# Substitutions in a minibinder against a Lotus japonicus Agenet domain protein

The target was the protein AGENET DOMAIN (AGD)-CONTAINING P1-like from Lotus japonicus, or possibly one domain of it.

Target sequence: MEVPPPPPQMEVPPPPVIYNIGDQVEVIGHEDGFFDSYFEATVVSLLDGGRYWVEYETLVEDDETGIPLKEAILPTNLRPAPPRVNVRGEYKLDQMVNVFYNDGWWYGRVNGKILGYHAKGYTVHFSTYNETLPFHCSCMRVHHDFIDGEWHRV

Starting minibinder sequence: MILELMAELRRALDSSPTPEELNRRFIALIERYADRARDRRDREDLRRLRRYFEENPGLPFQSLWYIAMRWLRRMLRRQ

All structures and changes in binding described here came from a computational model assessing predicted interfaces, and none was measured.

## Design 1: R73H

R73H appeared to impair predicted binding severely. Arg73, on the binder's fourth helix, had lain against target Glu31 and Asp32, forming a salt bridge to the first and a hydrogen bond to the backbone of the second. With histidine, the binder could not be placed reliably. A shorter, mostly neutral side chain probably served this acidic loop poorly. The starting design remained the template.

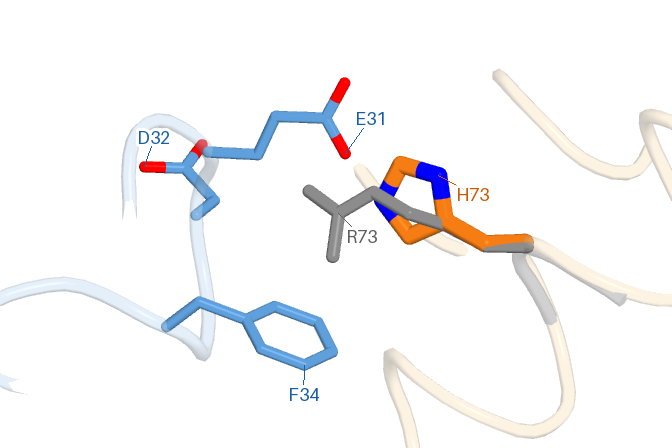
R73H overlaid on the template's pose, with the old side chain in gray, the new one in orange, and target Glu31, Asp32 and Phe34 in blue. Only one of the repeated predictions is pictured each time, with dashes for its possible hydrogen bonds; the text follows the consensus of the predictions, so the two can differ.

## Design 2: R40E

With R40E in place, the design was predicted to outperform the template. Position 40 lay on binder helix 3, and neither arginine nor glutamate touched the target consistently, so the contacts did not explain why reversing the charge helped. R40E was carried forward in the new template.

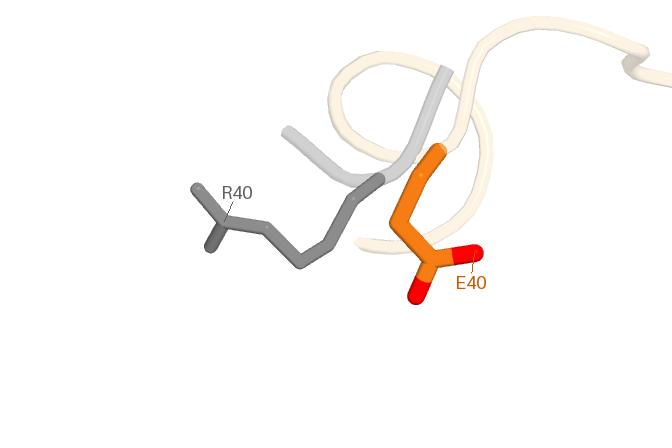
R40E, with no target residue near enough to be drawn.

## Design 3: P60R

P60R gave a large loss in predicted affinity. Pro60, in the loop just before binder helix 4, had rested against target Leu133. Arginine exchanged that nonpolar contact for a salt bridge to target Glu131. The ion pair presumably could not make up for the lost packing, or for proline's restraint on the backbone entering the helix. Pro60 stayed.

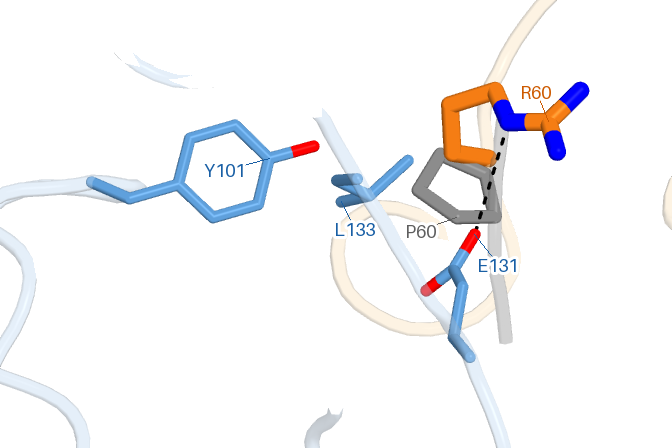
P60R beside target Tyr101, Glu131 and Leu133.

## Design 4: P60Q, S63A, R70N and R74H

With P60Q, S63A, R70N and R74H together, the modelled interaction suffered badly. In the template, binder Pro60 met target Leu133, while on helix 4 Ser63 hydrogen-bonded to target Tyr101 and Asn102. Binder Arg70 and Arg74 both paired with target Asp63, and Arg74 also leaned on target Glu61. The variant had no dependable binding mode, and the damage could not be assigned to any one substitution. The set was dropped.

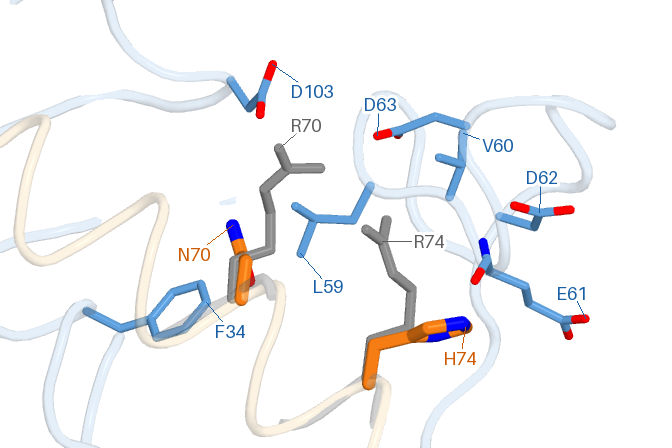
R70N and R74H superimposed on the template's pose, near target Leu59, Glu61, Asp63 and Asp103.

## Design 5: R10K

For R10K, the model expected binding to hold about level. Arg10, on binder helix 1, had formed a salt bridge with target Asp32, whereas lysine kept the positive charge but made no persistent contact. That particular bridge therefore seemed dispensable. The template was left as it was.

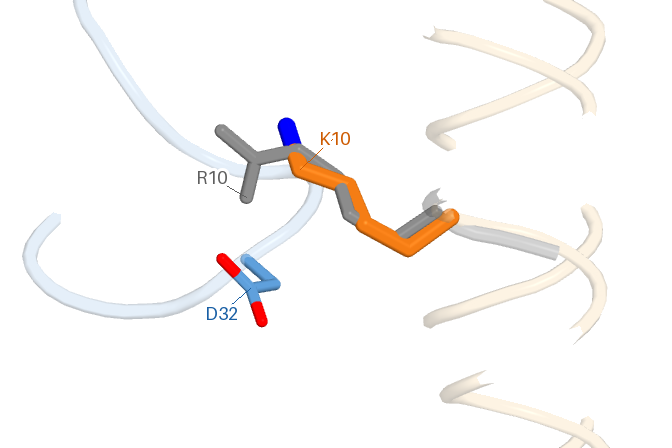
R10K shown with target Asp32.

## Design 6: F61S

F61S appeared to have essentially no effect on predicted binding. At the start of binder helix 4, Phe61 had packed against target Tyr129 and Glu131 and made a backbone hydrogen bond to Glu131. Serine gave up the packing, kept the backbone bond and added a side-chain hydrogen bond to the same glutamate, which may have offset the loss of the ring. The template retained Phe61.

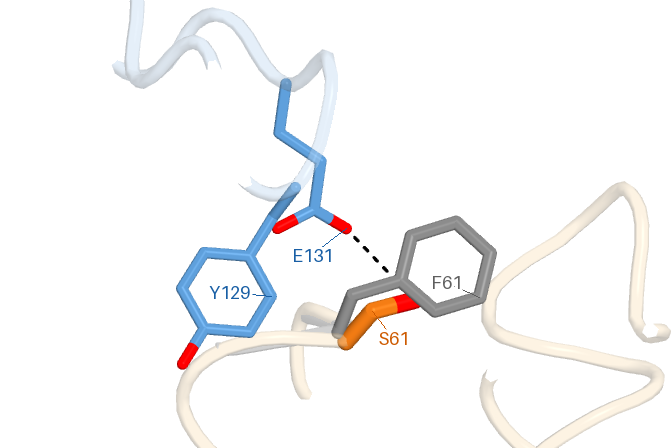
F61S next to target Tyr129 and Glu131.

## Design 7: R10M

R10M left the template as much the better predicted binder, and was discarded. Methionine lay against target Asp32 where arginine had formed a salt bridge. Since lysine had lost that bridge without penalty, the likelier distinction was charge: a cation near this acidic loop may have helped even without a fixed partner.

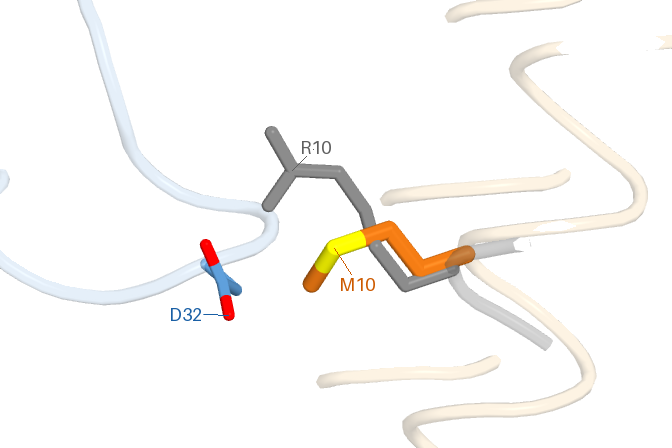
R10M alongside target Asp32.

## Design 8: Q62H

Q62H brought a gain in predicted affinity. Gln62, on binder helix 4, had sat among target Tyr101, Trp106 and Tyr129, with a backbone hydrogen bond to target Glu131. Histidine preserved all of this, extended the packing to target Phe126 and Asn102, and hydrogen-bonded to Asn102. The flat imidazole probably filled this aromatic pocket better than a flexible amide side chain, while still offering a nitrogen to its polar edge. This design became the template.

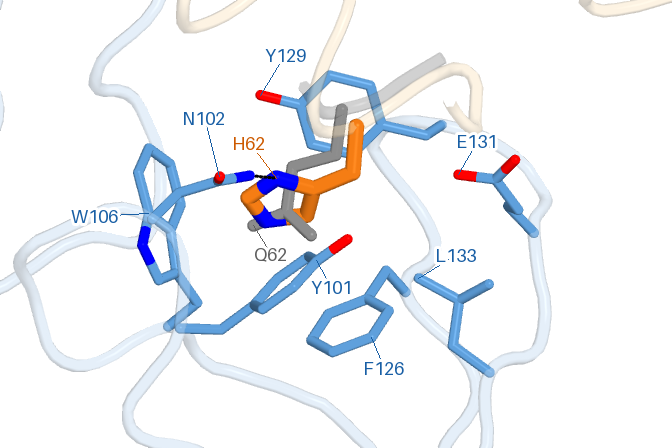
Q62H among target Tyr101, Asn102, Trp106, Phe126, Tyr129 and Glu131.

## Design 9: F61Y, W65F, R73K and R74N

When F61Y, W65F, R73K and R74N were combined, the modelled interaction benefited. All four lay on binder helix 4. Tyr61 reproduced the contacts of phenylalanine, and Phe65 kept tryptophan's packing against target Gly33 and Tyr129 while also touching Asp32. Binder Lys73 maintained the salt bridge to target Glu31 and the hydrogen bond to the Asp32 backbone, but its packing moved to target Phe34.

Binder Asn74 replaced arginine's contacts with target Glu61 and Asp63 by hydrogen bonds to the backbone of target Val60 and Glu61, a role well suited to a short amide. Elsewhere, binder Arg70 picked up target Leu59, and binder Arg77 gained a salt bridge to target Glu71. No single substitution could be credited, and all four passed into the new template.

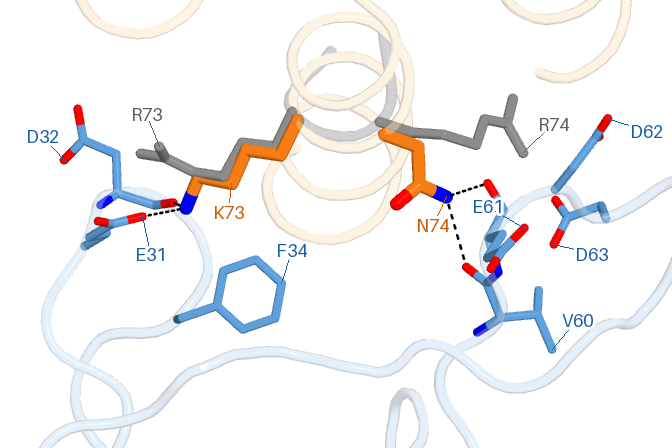
R73K and R74N with target Glu31, Asp32, Phe34, Val60, Glu61 and Asp63.

## Design 10: K73V

For K73V, the model expected binding to fall steeply. Lysine had supplied both an amine for target Glu31 and the Asp32 backbone and an aliphatic stem for target Phe34. Valine, short and uncharged, could not reproduce the polar contacts, and its branching is also unfavorable in a helix. Either may have contributed to the lack of a convincing complex. Lys73 was kept.

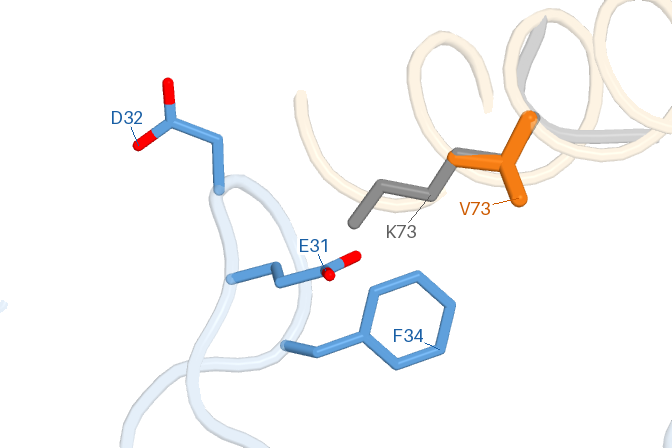
K73V placed on the template's pose, facing target Glu31, Asp32 and Phe34.

## Design 11: Y66Q

Y66Q appeared to weaken predicted binding greatly. Tyr66, on binder helix 4, had nestled against target Phe34, Phe39, Asn102, Asp103 and Trp106, with a hydrogen bond to Asp103. The placement of the glutamine variant was uncertain. Glutamine can form hydrogen bonds too, so the likely deficit was the broad ring needed to meet the target's aromatic side chains. The template kept its tyrosine.

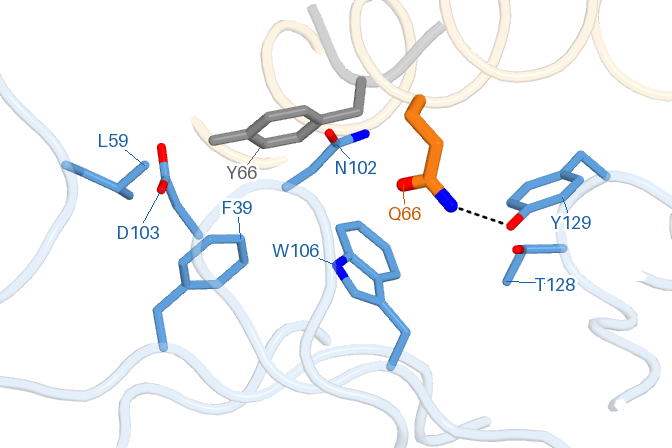
Y66Q with target Phe39, Leu59, Asn102, Asp103, Trp106 and Tyr129.

## Design 12: L13A

After L13A, the template was still predicted to be the better binder. Leu13 had reached from binder helix 1 to target Tyr129, and alanine made no lasting contact. Shortening the side chain probably removed useful hydrophobic cover from that ring, which suggested that helix 1 contributed alongside helix 4. Leu13 was retained.

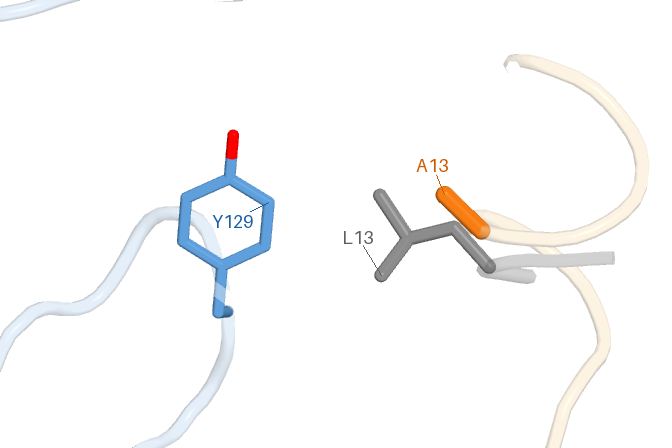
L13A opposite target Tyr129.

## Design 13: K73P

K73P produced a large loss in predicted affinity and was not adopted. It removed the amine that had engaged target Glu31 and Asp32, and no trustworthy pose emerged. Proline also lacks a backbone amide hydrogen, so it may have distorted binder helix 4 as well.

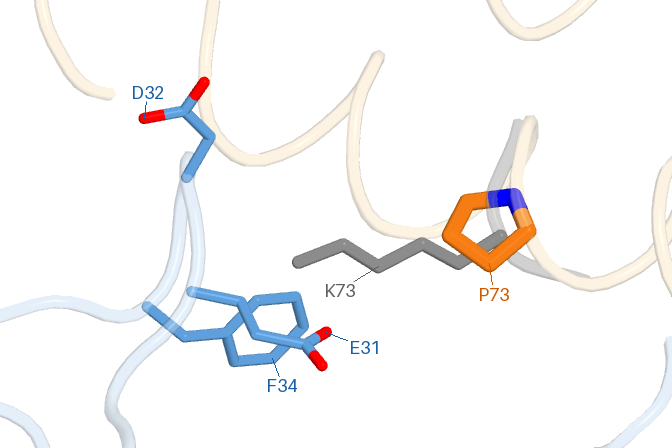
K73P overlaid on the template's pose beside target Glu31, Asp32 and Phe34.

## Design 14: K73I

With K73I, the modelled interaction suffered. Isoleucine still packed against target Phe34 but lost the salt bridge to Glu31 and the hydrogen bond to the Asp32 backbone. The penalty was milder than with valine, perhaps because the extra carbon helped it reach the ring. Packing alone seemed to do only part of lysine's job, and Lys73 stayed.

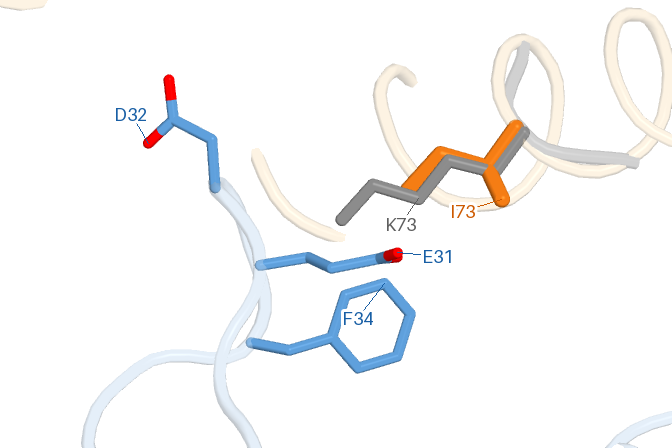
K73I near target Glu31, Asp32 and Phe34.

## Design 15: P19S, Y61S, Y66L and M69F

For P19S, Y61S, Y66L and M69F together, the model expected binding to fall sharply. Pro19, on binder helix 2, had only grazed target Glu131. On helix 4, Tyr61 had met target Tyr129 and Glu131, Tyr66 the aromatic patch around target Phe39, and Met69 target Asp32 and Gly33. The variant could not be positioned with confidence. Losing Tyr66 was a plausible cause, given design 11 and the earlier tolerance of serine at 61, but the effects were not separated. None was carried forward.

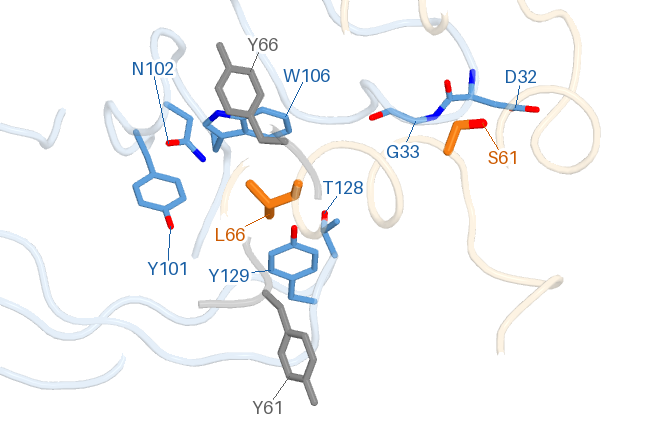
Y66L and Y61S with target Asp32, Gly33, Tyr101, Asn102, Trp106 and Tyr129.

## Design 16: S63T

S63T appeared to leave predicted binding much as it was. Threonine preserved the hydrogen bonds from this helix 4 position to target Tyr101 and Asn102, and added packing against Asn102. The shared hydroxyl was probably the useful feature, with the extra methyl group accommodated to no clear advantage. The template kept Ser63.

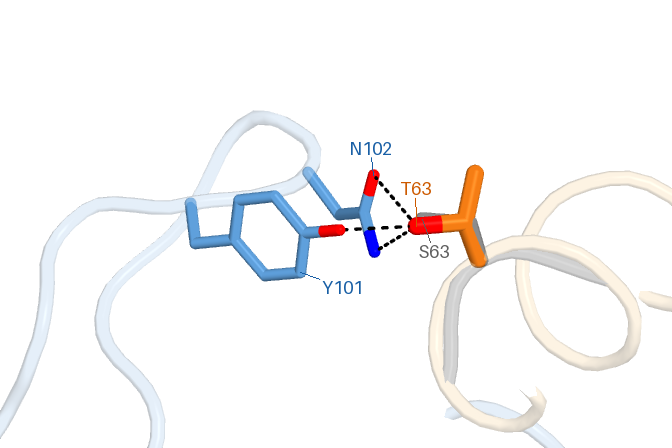
S63T beside target Tyr101 and Asn102.

## Design 17: P60L, Y61R, Y66E and N74D

Combining P60L, Y61R, Y66E and N74D left the template far ahead as a predicted binder. The set replaced the proline against target Leu133, the ring against target Tyr129 and the amide bonded to the backbone of target Val60 and Glu61. It also put a carboxylate where binder Tyr66 had faced aromatic rings and target Asp103. Lost packing and repulsion from an acidic surface were both plausible, but without a reliable complex or the individual variants, the cause remained open. The design was set aside.

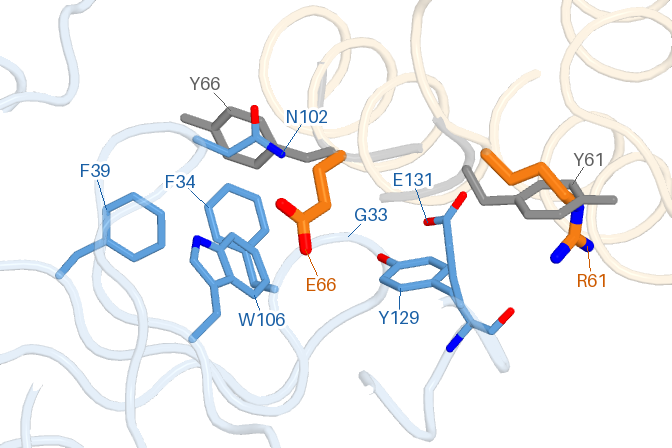
Y66E and Y61R superimposed on the template's pose, with target Phe34, Phe39, Trp106, Tyr129 and Glu131.

## Design 18: K73E

K73E led to a heavy loss in predicted affinity. In the template's arrangement, glutamate would have faced target Glu31 and Asp32, turning lysine's attraction into likely repulsion and removing a hydrogen bond donor. The model found no well-defined binding mode, and the template was unchanged.

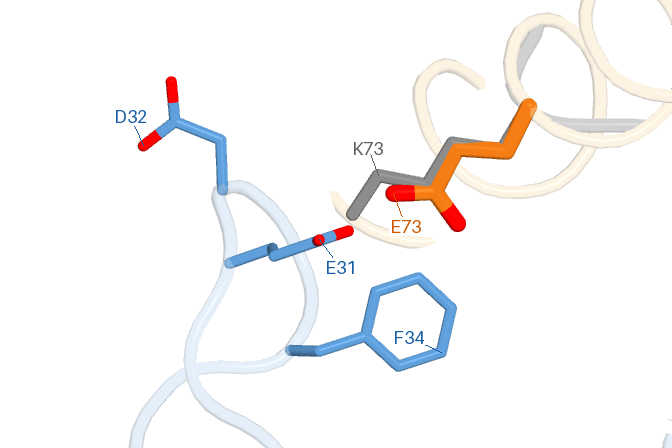
K73E laid over the template's pose, next to target Glu31, Asp32 and Phe34.

## Design 19: R70L

With R70L, the modelled interaction suffered greatly. Arg70, on binder helix 4, had both lain against target Leu59 and formed a salt bridge with target Asp63. Leucine could in principle have supplied the nonpolar contact, yet the variant had no secure placement. This suggested that arginine's charge or reach mattered here, and Arg70 was kept.

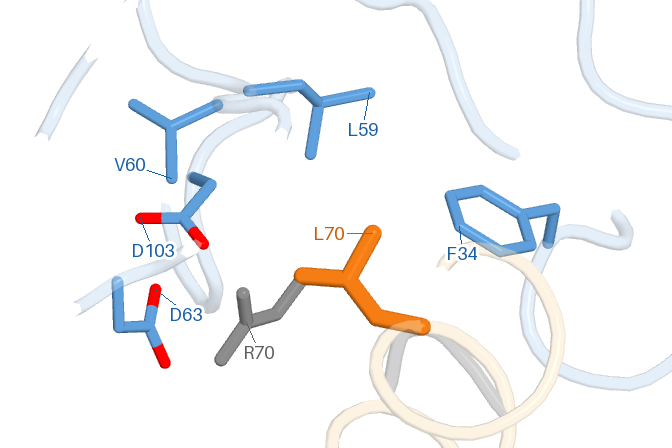
R70L placed on the template's pose among target Phe34, Leu59, Val60, Asp63 and Asp103.

## The final design and what this target wants

The best design overall was design 9, carrying R40E, F61Y, Q62H, W65F, R73K and R74N. It was predicted to bind far better than the starting design, and its interface was modelled with confidence.

Final sequence: MILELMAELRRALDSSPTPEELNRRFIALIERYADRARDERDREDLRRLRRYFEENPGLPYHSLFYIAMRWLKNMLRRQ

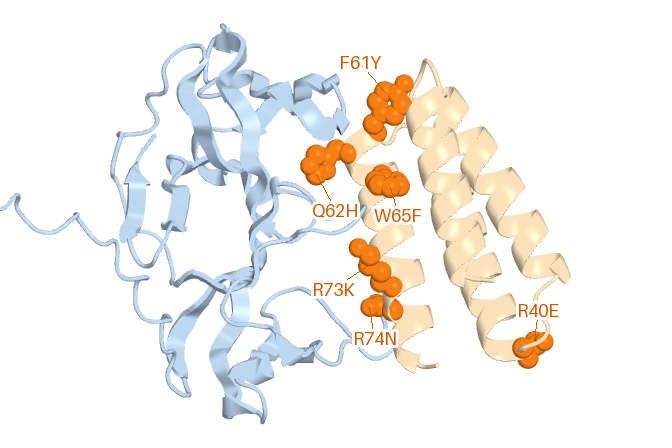
The whole final complex, with the target in pale blue, the binder in pale orange and the side chains that differ from the start as orange spheres.

The predictions favored a binder whose fourth helix set rings against the target's aromatic residues. Histidine at 62 suited the pocket formed by target Tyr101, Trp106, Phe126 and Tyr129, and tyrosine at 66 suited the patch at target Phe34, Phe39 and Trp106, each pairing a flat surface with a hydrogen bond. Binder Leu13, Pro60, Phe65 and Met69 supplied the surrounding nonpolar contacts, although the last two were never varied alone. Binder position 63 accepted either serine or threonine, and position 61, which hydrogen-bonded through its backbone, tolerated serine in place of phenylalanine.

Around that center, the predictions favored long, positively charged side chains facing the target's acidic loops: lysine or arginine at binder positions 73 and 10, near target Glu31 and Asp32, and arginine at 70, near target Asp63. The preference was local, since glutamate improved on arginine at binder position 40 and neutral Asn74 belonged to an improved combination. The changes to avoid, on these predictions, were removing the positive charge at binder positions 10, 70 or 73, reversing it at 73, replacing Pro60 with arginine, trimming Leu13, and giving up the ring of Tyr66.